Side-chain recognition between a minibinder and a Salmonella fructose phosphotransferase

The target is protein-N(pi)-phosphohistidine--D-fructose phosphotransferase from Salmonella enterica, possibly represented here by a single domain. Its site centres on a helix with exposed nonpolar side chains, bordered by loops and charged residues. The binder is a helical protein of 94 residues. All structures and binding effects described here are computed predictions, not experimental findings.

Target sequence: MTKKIVAVTACPTGVAHTFMAAEALEIEARKRGDWIKVETRGSVGAKNTLTAEEIAQADVVIIAADIELDLSGFVGKRLYRTSTGAALKKSAQEMDNAFNSAEVYQGKCRALFFSW

Starting binder sequence: SNRRRRKRLIQQLKKEKIEEMKEIFQDFVEDGEDEYDEEEEEEMEEELDEIIEELEEAVEELIENGGDVEELMDLFQEFAKRLLRLLLRYRENQ

The predicted pose of the binder on its target:
Amino acid sequence: MTKKIVAVTACPTGVAHTFMAAEALEIEARKRGDWIKVETRGSVGAKNTLTAEEIAQADVVIIAADIELDLSGFVGKRLYRTSTGAALKKSAQEMDNAFNSAEVYQGKCRALFFSW
Amino acid sequence: SNRRRRKRLIQQLKKEKIEEMKEIFQDFVEDGEDEYDEEEEEEMEEELDEIIEELEEAVEELIENGGDVEELMDLFQEFAKRLLRLLLRYRENQ
Repeated sequence: MTKKIVAVTACPTGVAHTFMAAEALEIEARKRGDWIKVETRGSVGAKNTLTAEEIAQADVVIIAADIELDLSGFVGKRLYRTSTGAALKKSAQEMDNAFNSAEVYQGKCRALFFSW
Repeated sequence: SNRRRRKRLIQQLKKEKIEEMKEIFQDFVEDGEDEYDEEEEEEMEEELDEIIEELEEAVEELIENGGDVEELMDLFQEFAKRLLRLLLRYRENQ
């Protein structure tokens, strides 16, 4: 069964780590026969920007980033956080961790979701 | 003047990219320290040097052809892929 993955990669300089992490995740997804789209965020802006429809259809979100990002578009999605270094060096392990351990992202305020 | 300013920006971005590539390479080699002998590390370093030389040549050609920062980022992405594939190849040989 084909899984659908969306990811964001970002690092302070926005160049080699960001692109290498994205490539590593893309290679691993293709090896598994899964669909992936990776948005890269760097010093000259974002590339390959994720659409709301792609995010809605994703089975998991992977955030491979070394800086703080606006993640509000991912509220309600299973989301896994890691570094660009881990993603580029251990992409298979990080992808397994994402599918096994991702938690539903509640955003910055969580109080409204657990009262029931 | 705009051409000279663009050249300086591109050269600065290239320098930053090369420093970052070397950091990633060194971290990767350090993580696999027990898996690589001195000869393998030397080969990896030589291949990294070749990648960097080719990147420098490609950036110089981009500048001569009047390329912009968007074209530069595409070039950086290409060479990031080459560096990643170098590192993965050596990991597989272990």

In the starting model, the binder's first helix lies against target Val15, Ala16, His17 and Met20 and pairs its acidic side chains with target Lys89. Its third helix covers target Phe19, Met20, Glu23 and Ala24 and reaches the loop bearing Val44 and Lys47. Every change is made in the binder, and each mutant is compared with the baseline, the best design up to that point.

When introduced into the starting binder, Asn2Pro/Lys81Arg/Leu84Val is predicted to impair binding. Arg81 adds a salt bridge to target Glu23, and Val84 keeps the leucine's contacts with target Met20, Glu23 and Ala24 while also meeting target Leu88. Position 2 stays off the interface. Binder Phe76 loses target Val15, but the contacts otherwise look favorable and leave the decline largely unexplained.

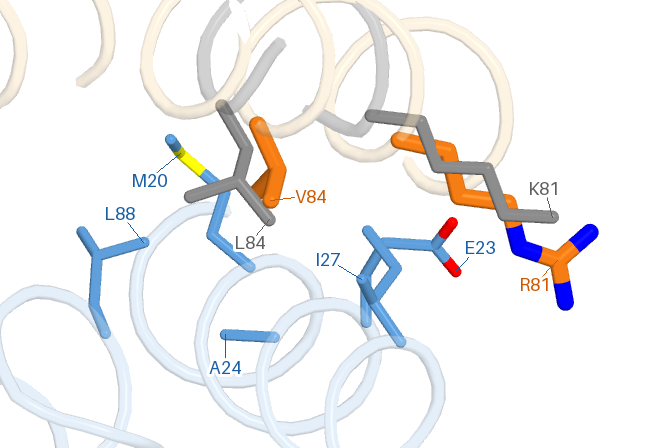
Leu84Val and Lys81Arg beside target Met20, Glu23, Ala24 and Leu88, with old side chains in gray, new ones in orange and target residues in blue. Here and below, any dashes link polar atoms that lie close in one sampled model; the text counts only contacts that most of the models share.

Once Gly32Asn/Met73Leu/Leu84Val is made, the binder is expected to grip the target more tightly. Leu73 replaces methionine against target Val44, Val84 again reaches target Leu88, and Asn32 makes no lasting contact. Binder Phe28 now rests on target Leu88 and Lys89, and binder Leu88 on target Ile27, although the first helix gives up hydrogen bonds to the backbone of target Ala16 and His17. Closer nonpolar packing may be responsible, but no single change can be credited, and Val84 also occurs in the preceding mutant. All three changes pass into the new baseline.

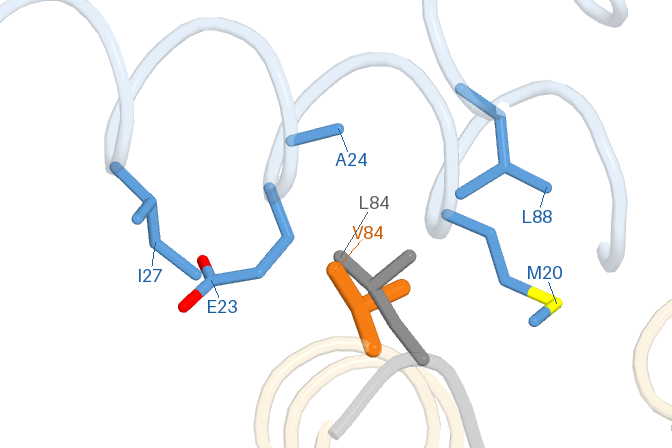
Leu84Val among target Met20, Glu23, Ala24, Ile27 and Leu88.

Asp31Glu/Asn32Val/Val84Tyr is a probable impairment in the model. Glu31 does not keep the aspartate's salt bridge to target Lys89, and Val32 remains out of contact. Tyr84 touches target Ile27 in place of target Leu88, while binder Phe28 loses its packing. The large ring may hold the helices apart where valine lets them close.

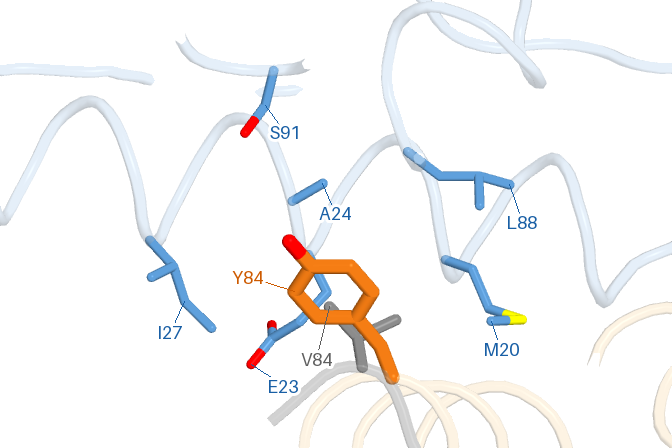
Val84Tyr near target Met20, Glu23, Ala24, Ile27 and Leu88.

Glu20Tyr reads as a large predicted loss for binding. The baseline glutamate only grazes target Thr13 and Ala16, yet with tyrosine no reliable complex is obtained. Glutamate here donates no hydrogen bonds but can accept them from the start of the target helix, as in the starting model, and a bulky ring may fit that spot poorly.

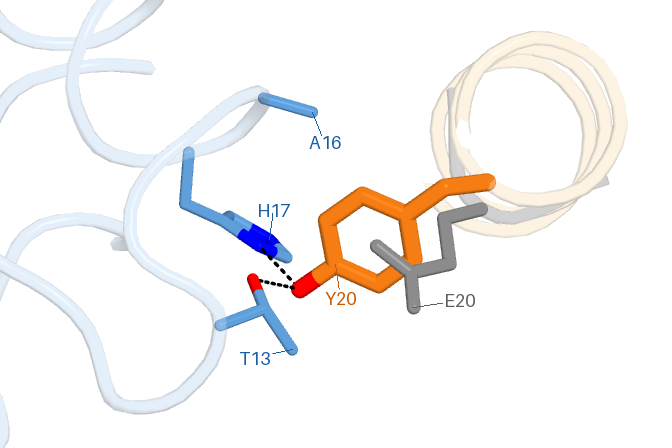
Glu20Tyr beside target Thr13, Ala16 and His17.

For the Asp31Ser/Phe76His/Lys81Ser mutant, binding is expected to fall sharply. The replaced residues supply a salt bridge to target Lys89, a ring against target Val15 and packing on target Glu23, respectively. The model cannot place the mutant with confidence, so their separate contributions are unknown.

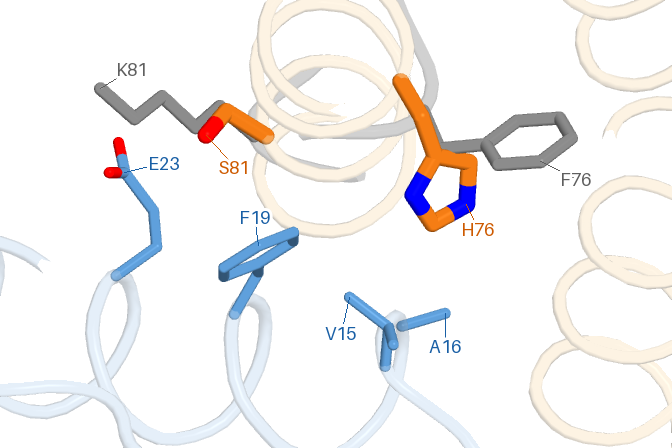
Phe76His and Lys81Ser with target Val15, Ala16, Phe19 and Glu23.

Leu88Glu seems, by prediction, to hurt binding. The glutamate still lies on target Ile27 and gains a salt bridge to target Lys31, while binder Phe28 loses target Leu88. An exposed ion pair probably does not repay the cost of putting a carboxylate on a nonpolar surface.

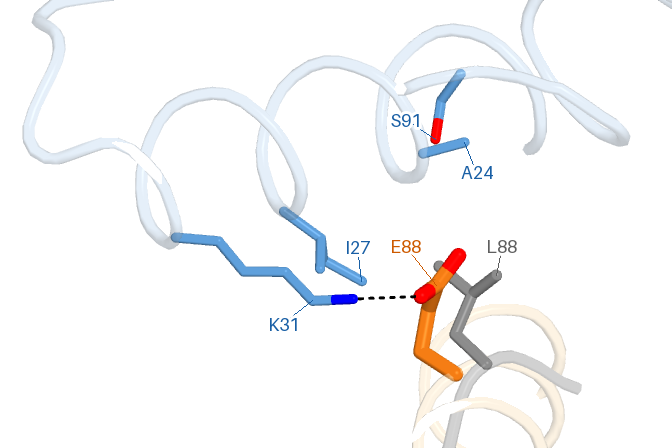
Leu88Glu near target Ala24, Ile27 and Lys31.

Introducing Asp31Ser/Phe76His/Lys81Leu greatly impairs predicted binding. Leucine offers more hydrocarbon than serine for packing on target Glu23, but again no trustworthy arrangement emerges. Suspicion falls on the shared changes, which remove the acid facing target Lys89 and make the ring on target Val15 polar, although both mutants also lack the positive charge at 81.

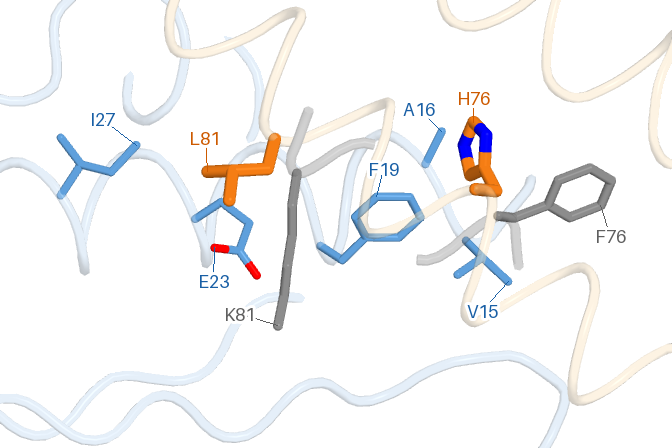
Phe76His and Lys81Leu with target Val15, Phe19, Glu23 and Ile27.

With Leu73Asp in place, the modelled grip is much looser. Aspartate keeps the contact with target Val44 and adds target Phe19 and a salt bridge to target Lys47. Elsewhere binder Glu20 gains a hydrogen bond to target His17, but binder Phe28 and Phe76 lose their packing. The likely cost is stripping water from a charge between nonpolar residues, a setting that suits methionine or leucine.

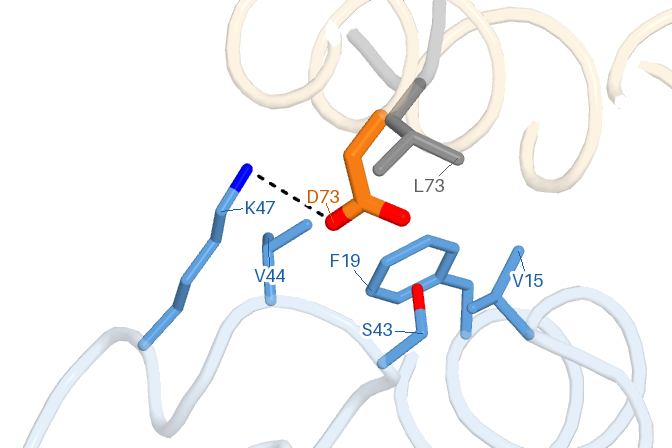
Leu73Asp beside target Phe19, Val44 and Lys47.

Asp31His/Leu73Glu/Val84Glu is a probable impairment, and a severe one, with no dependable model of the complex. It removes the acid paired with target Lys89 and puts carboxylates where the baseline packs on target Val44 and on target Met20 and Ala24. Glu84 would also lie near the like charge of target Glu23. Any of these could contribute.

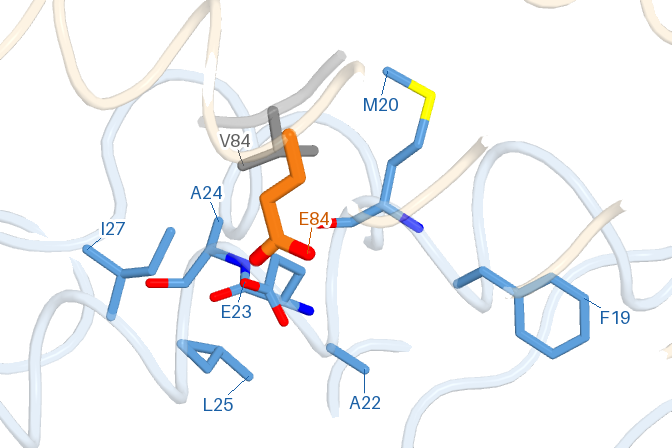
Val84Glu, laid onto the baseline's pose, with target Met20, Glu23, Ala24 and Ile27.

Leu83Lys amounts to a large computed loss. Leucine only brushes target Met20, whereas lysine packs against it, and binder Asp27 loses its salt bridge to target Lys89. The extra contact is evidently no guide to the result. Leu83 may help hold the binder's own helices together, a task ill suited to a charged side chain.

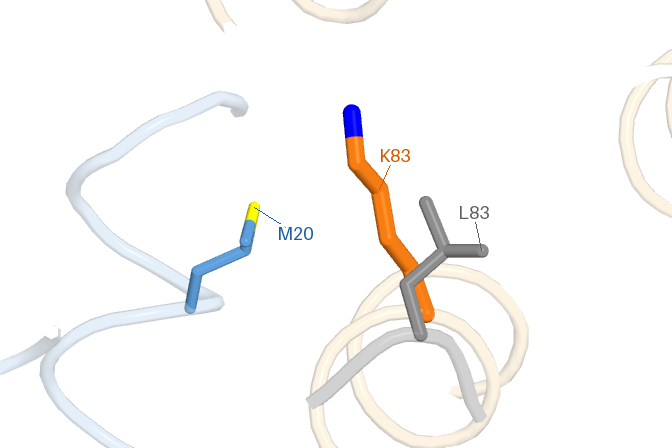
Leu83Lys next to target Met20.

In the Arg85Lys/Leu87Phe/Glu92Ile mutant, binding is expected to decrease. Phe87 packs on target Met20 and Leu88, where leucine hardly reaches Met20, but binder Phe28 loses its hold on target Leu88 and Lys89. The salt bridges from position 85 to target Glu23 and from position 92 to target Lys31 also disappear. The new ring appears to trade one patch of packing for another as the charged rim weakens.

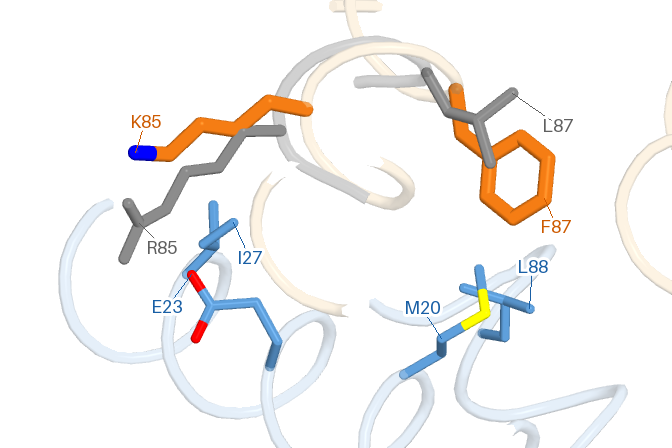
Leu87Phe and Arg85Lys with target Met20, Glu23, Ile27 and Leu88.

Asp27Tyr appears to hurt predicted binding badly. Aspartate forms a salt bridge with target Lys89, and the tyrosine mutant has no well-defined position on the target. Since this change stands alone, position 27 is directly implicated, through lost charge, added bulk or both.

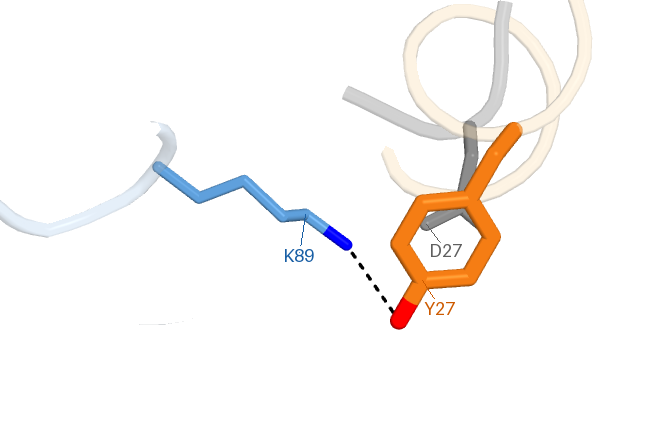
Asp27Tyr facing target Lys89.

When introduced together, Asp27Gly/Phe76Tyr/Arg91Gln strongly impairs modelled binding. Tyr76 spreads from target Val15 onto Ala16 and Phe19, and binder Glu20 gains hydrogen bonds to the target backbone. However, Gly27 cannot pair with target Lys89, and Gln91 loses the arginine's hydrogen bond to that residue's backbone. Weaker anchoring at target Lys89 would fit both this mutant and Asp27Tyr, though glycine may also destabilize the helix.

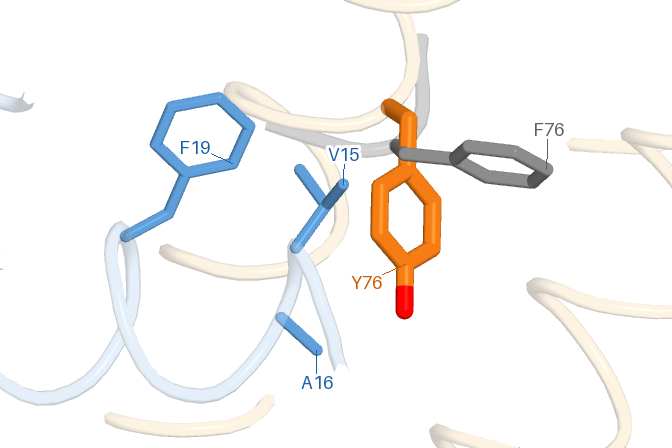
Phe76Tyr against target Val15, Ala16 and Phe19.

Once Gln77Arg is made, the binder is predicted to hold the target more tightly. Arginine packs on target Phe19 as glutamine does, and binder Glu70 gains a salt bridge to target Lys47. A guanidinium group can interact favorably with an aromatic ring, which may steady this end of the helix. The change is carried into the baseline.

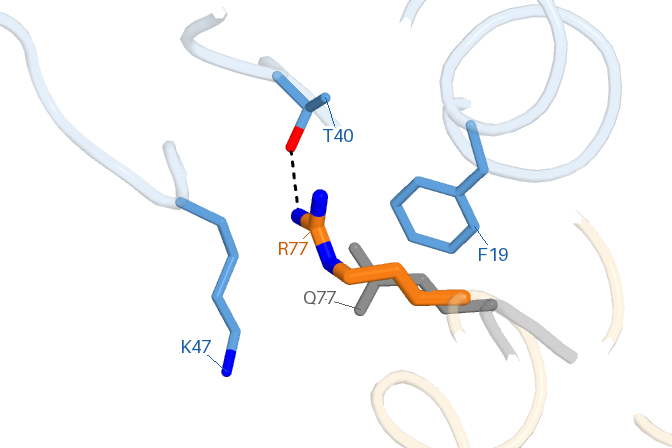
Gln77Arg near target Phe19, Thr40 and Lys47.

Arg4Glu/Ile10His/Leu83Ala is a probable large impairment. Positions 4 and 10 make no lasting target contact before or after, and Ala83, like leucine, only skims target Met20. Yet binder Met21 loses target Ala16 and binder Ala80 loses target Phe19. The effect looks indirect and, as with Leu83Lys, is consistent with a structural role for the leucine, though it is not isolated here.

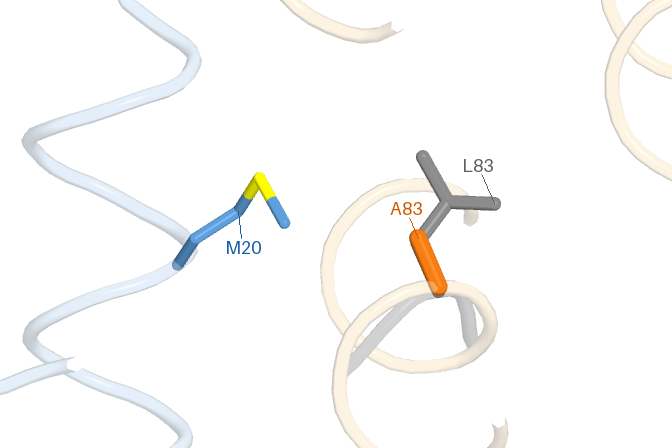
Leu83Ala next to target Met20.

Lys17Thr/Glu57Arg/Arg85Glu is a computed non-event for binding. Threonine takes over the packing on target Val15, and position 57 lies away from the target. Glu85 turns a salt bridge with target Glu23 into a meeting of like charges, and binder Met21 and Phe28 lose contacts. A new hydrogen bond from binder Glu20 to target His17 may compensate, or the exposed bridge may simply be worth little. The baseline is retained.

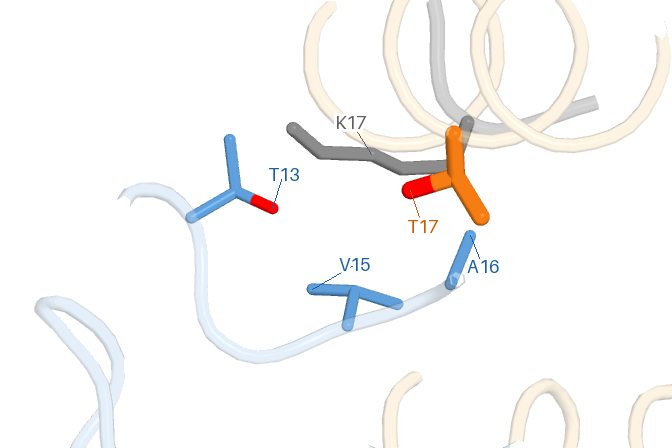
Lys17Thr beside target Thr13, Val15 and Ala16.

For Lys17Val/Val29Ile/Lys81Arg, binding is expected to stay level. Val17 also packs on target Val15, Ile29 makes no steady contact, and Arg81 adds a salt bridge to target Glu23. Binder Glu20 again engages target His17 as binder Met21 and Phe28 lose their packing. Position 17 seems to need only some hydrocarbon, and the baseline stands.

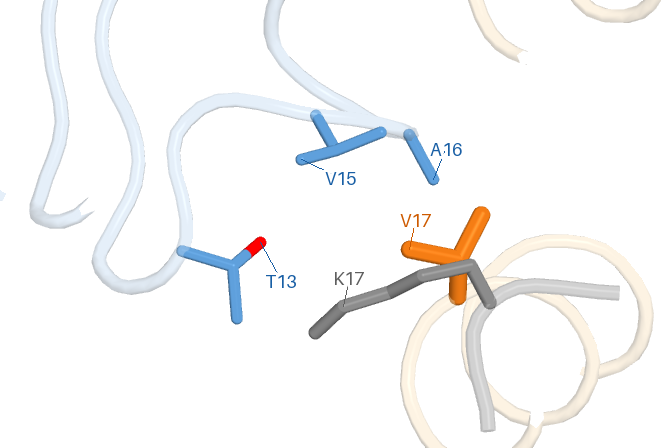
Lys17Val beside target Thr13, Val15 and Ala16.

Leu88Glu, now made in the baseline containing Arg77, seems to hurt predicted binding. As before, it lies on target Ile27 and pairs with target Lys31, while binder Phe28 loses target Leu88. The repetition supports a preference for a nonpolar residue here.

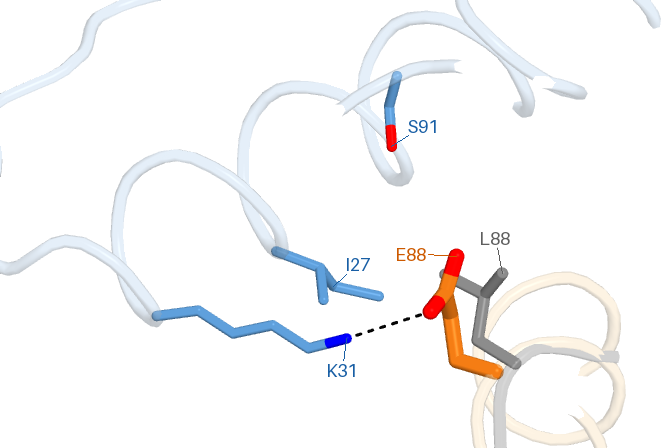
Leu88Glu with target Ile27 and Lys31.

Introduced into this binder, Glu20Gln/Ile24Val/Asp31Asn is predicted to impair binding severely, and no credible complex results. In the baseline, Glu20 hydrogen-bonds to target Thr13, Ile24 covers target Ala16, His17 and Met20, and Asp31 pairs with target Lys89. Each change is conservative, but together they remove two charges and trim a central side chain, which may leave the first helix too little purchase.

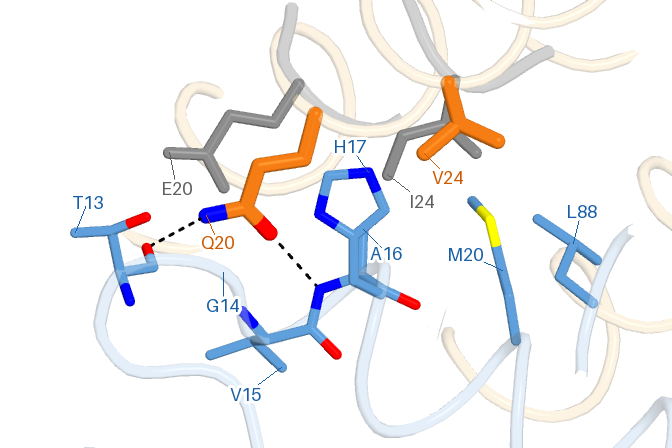
Ile24Val and Glu20Gln with target Thr13, Ala16, His17 and Met20.

The best design overall is Gly32Asn/Met73Leu/Gln77Arg/Leu84Val, which has a confidently modelled interface and is predicted to bind better than the starting binder.

Final binder sequence: SNRRRRKRLIQQLKKEKIEEMKEIFQDFVEDNEDEYDEEEEEEMEEELDEIIEELEEAVEELIENGGDVEELLDLFREFAKRLVRLLLRYRENQ

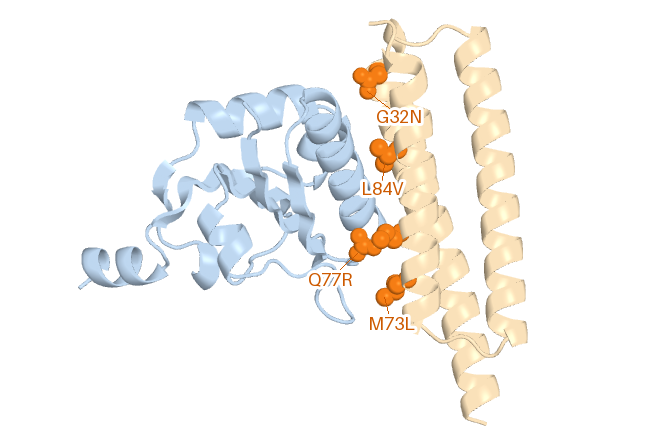
The final complex, with the target in pale blue, the binder in pale orange and the side chains that differ from the start as orange spheres.

The predictions favor a binder that covers the target's nonpolar ridge with uncharged side chains of fitting size. In the best design, binder Ile24 and Val84 flank target Met20, Phe76 covers target Val15 and Phe19, Leu73 meets target Val44, and Leu88 meets target Ile27. Single changes support keeping positions 73, 83 and 88 nonpolar, and support arginine at 77 against target Phe19. The evidence for positions 24, 76 and 84 comes only from combined changes.

At the rim, the predictions favor glutamate at binder position 20 near target Thr13 and His17, aspartates at 27 and 31 with Arg91 around target Lys89, and acids at 70 and 74 facing target Lys47. Binder position 17 and the charge pairs with target Glu23 appear more forgiving. The changes to avoid are tyrosine at 20 or 27, probably a large ring at 84, and charges placed on nonpolar patches, which are predicted to weaken binding even when they form a new salt bridge.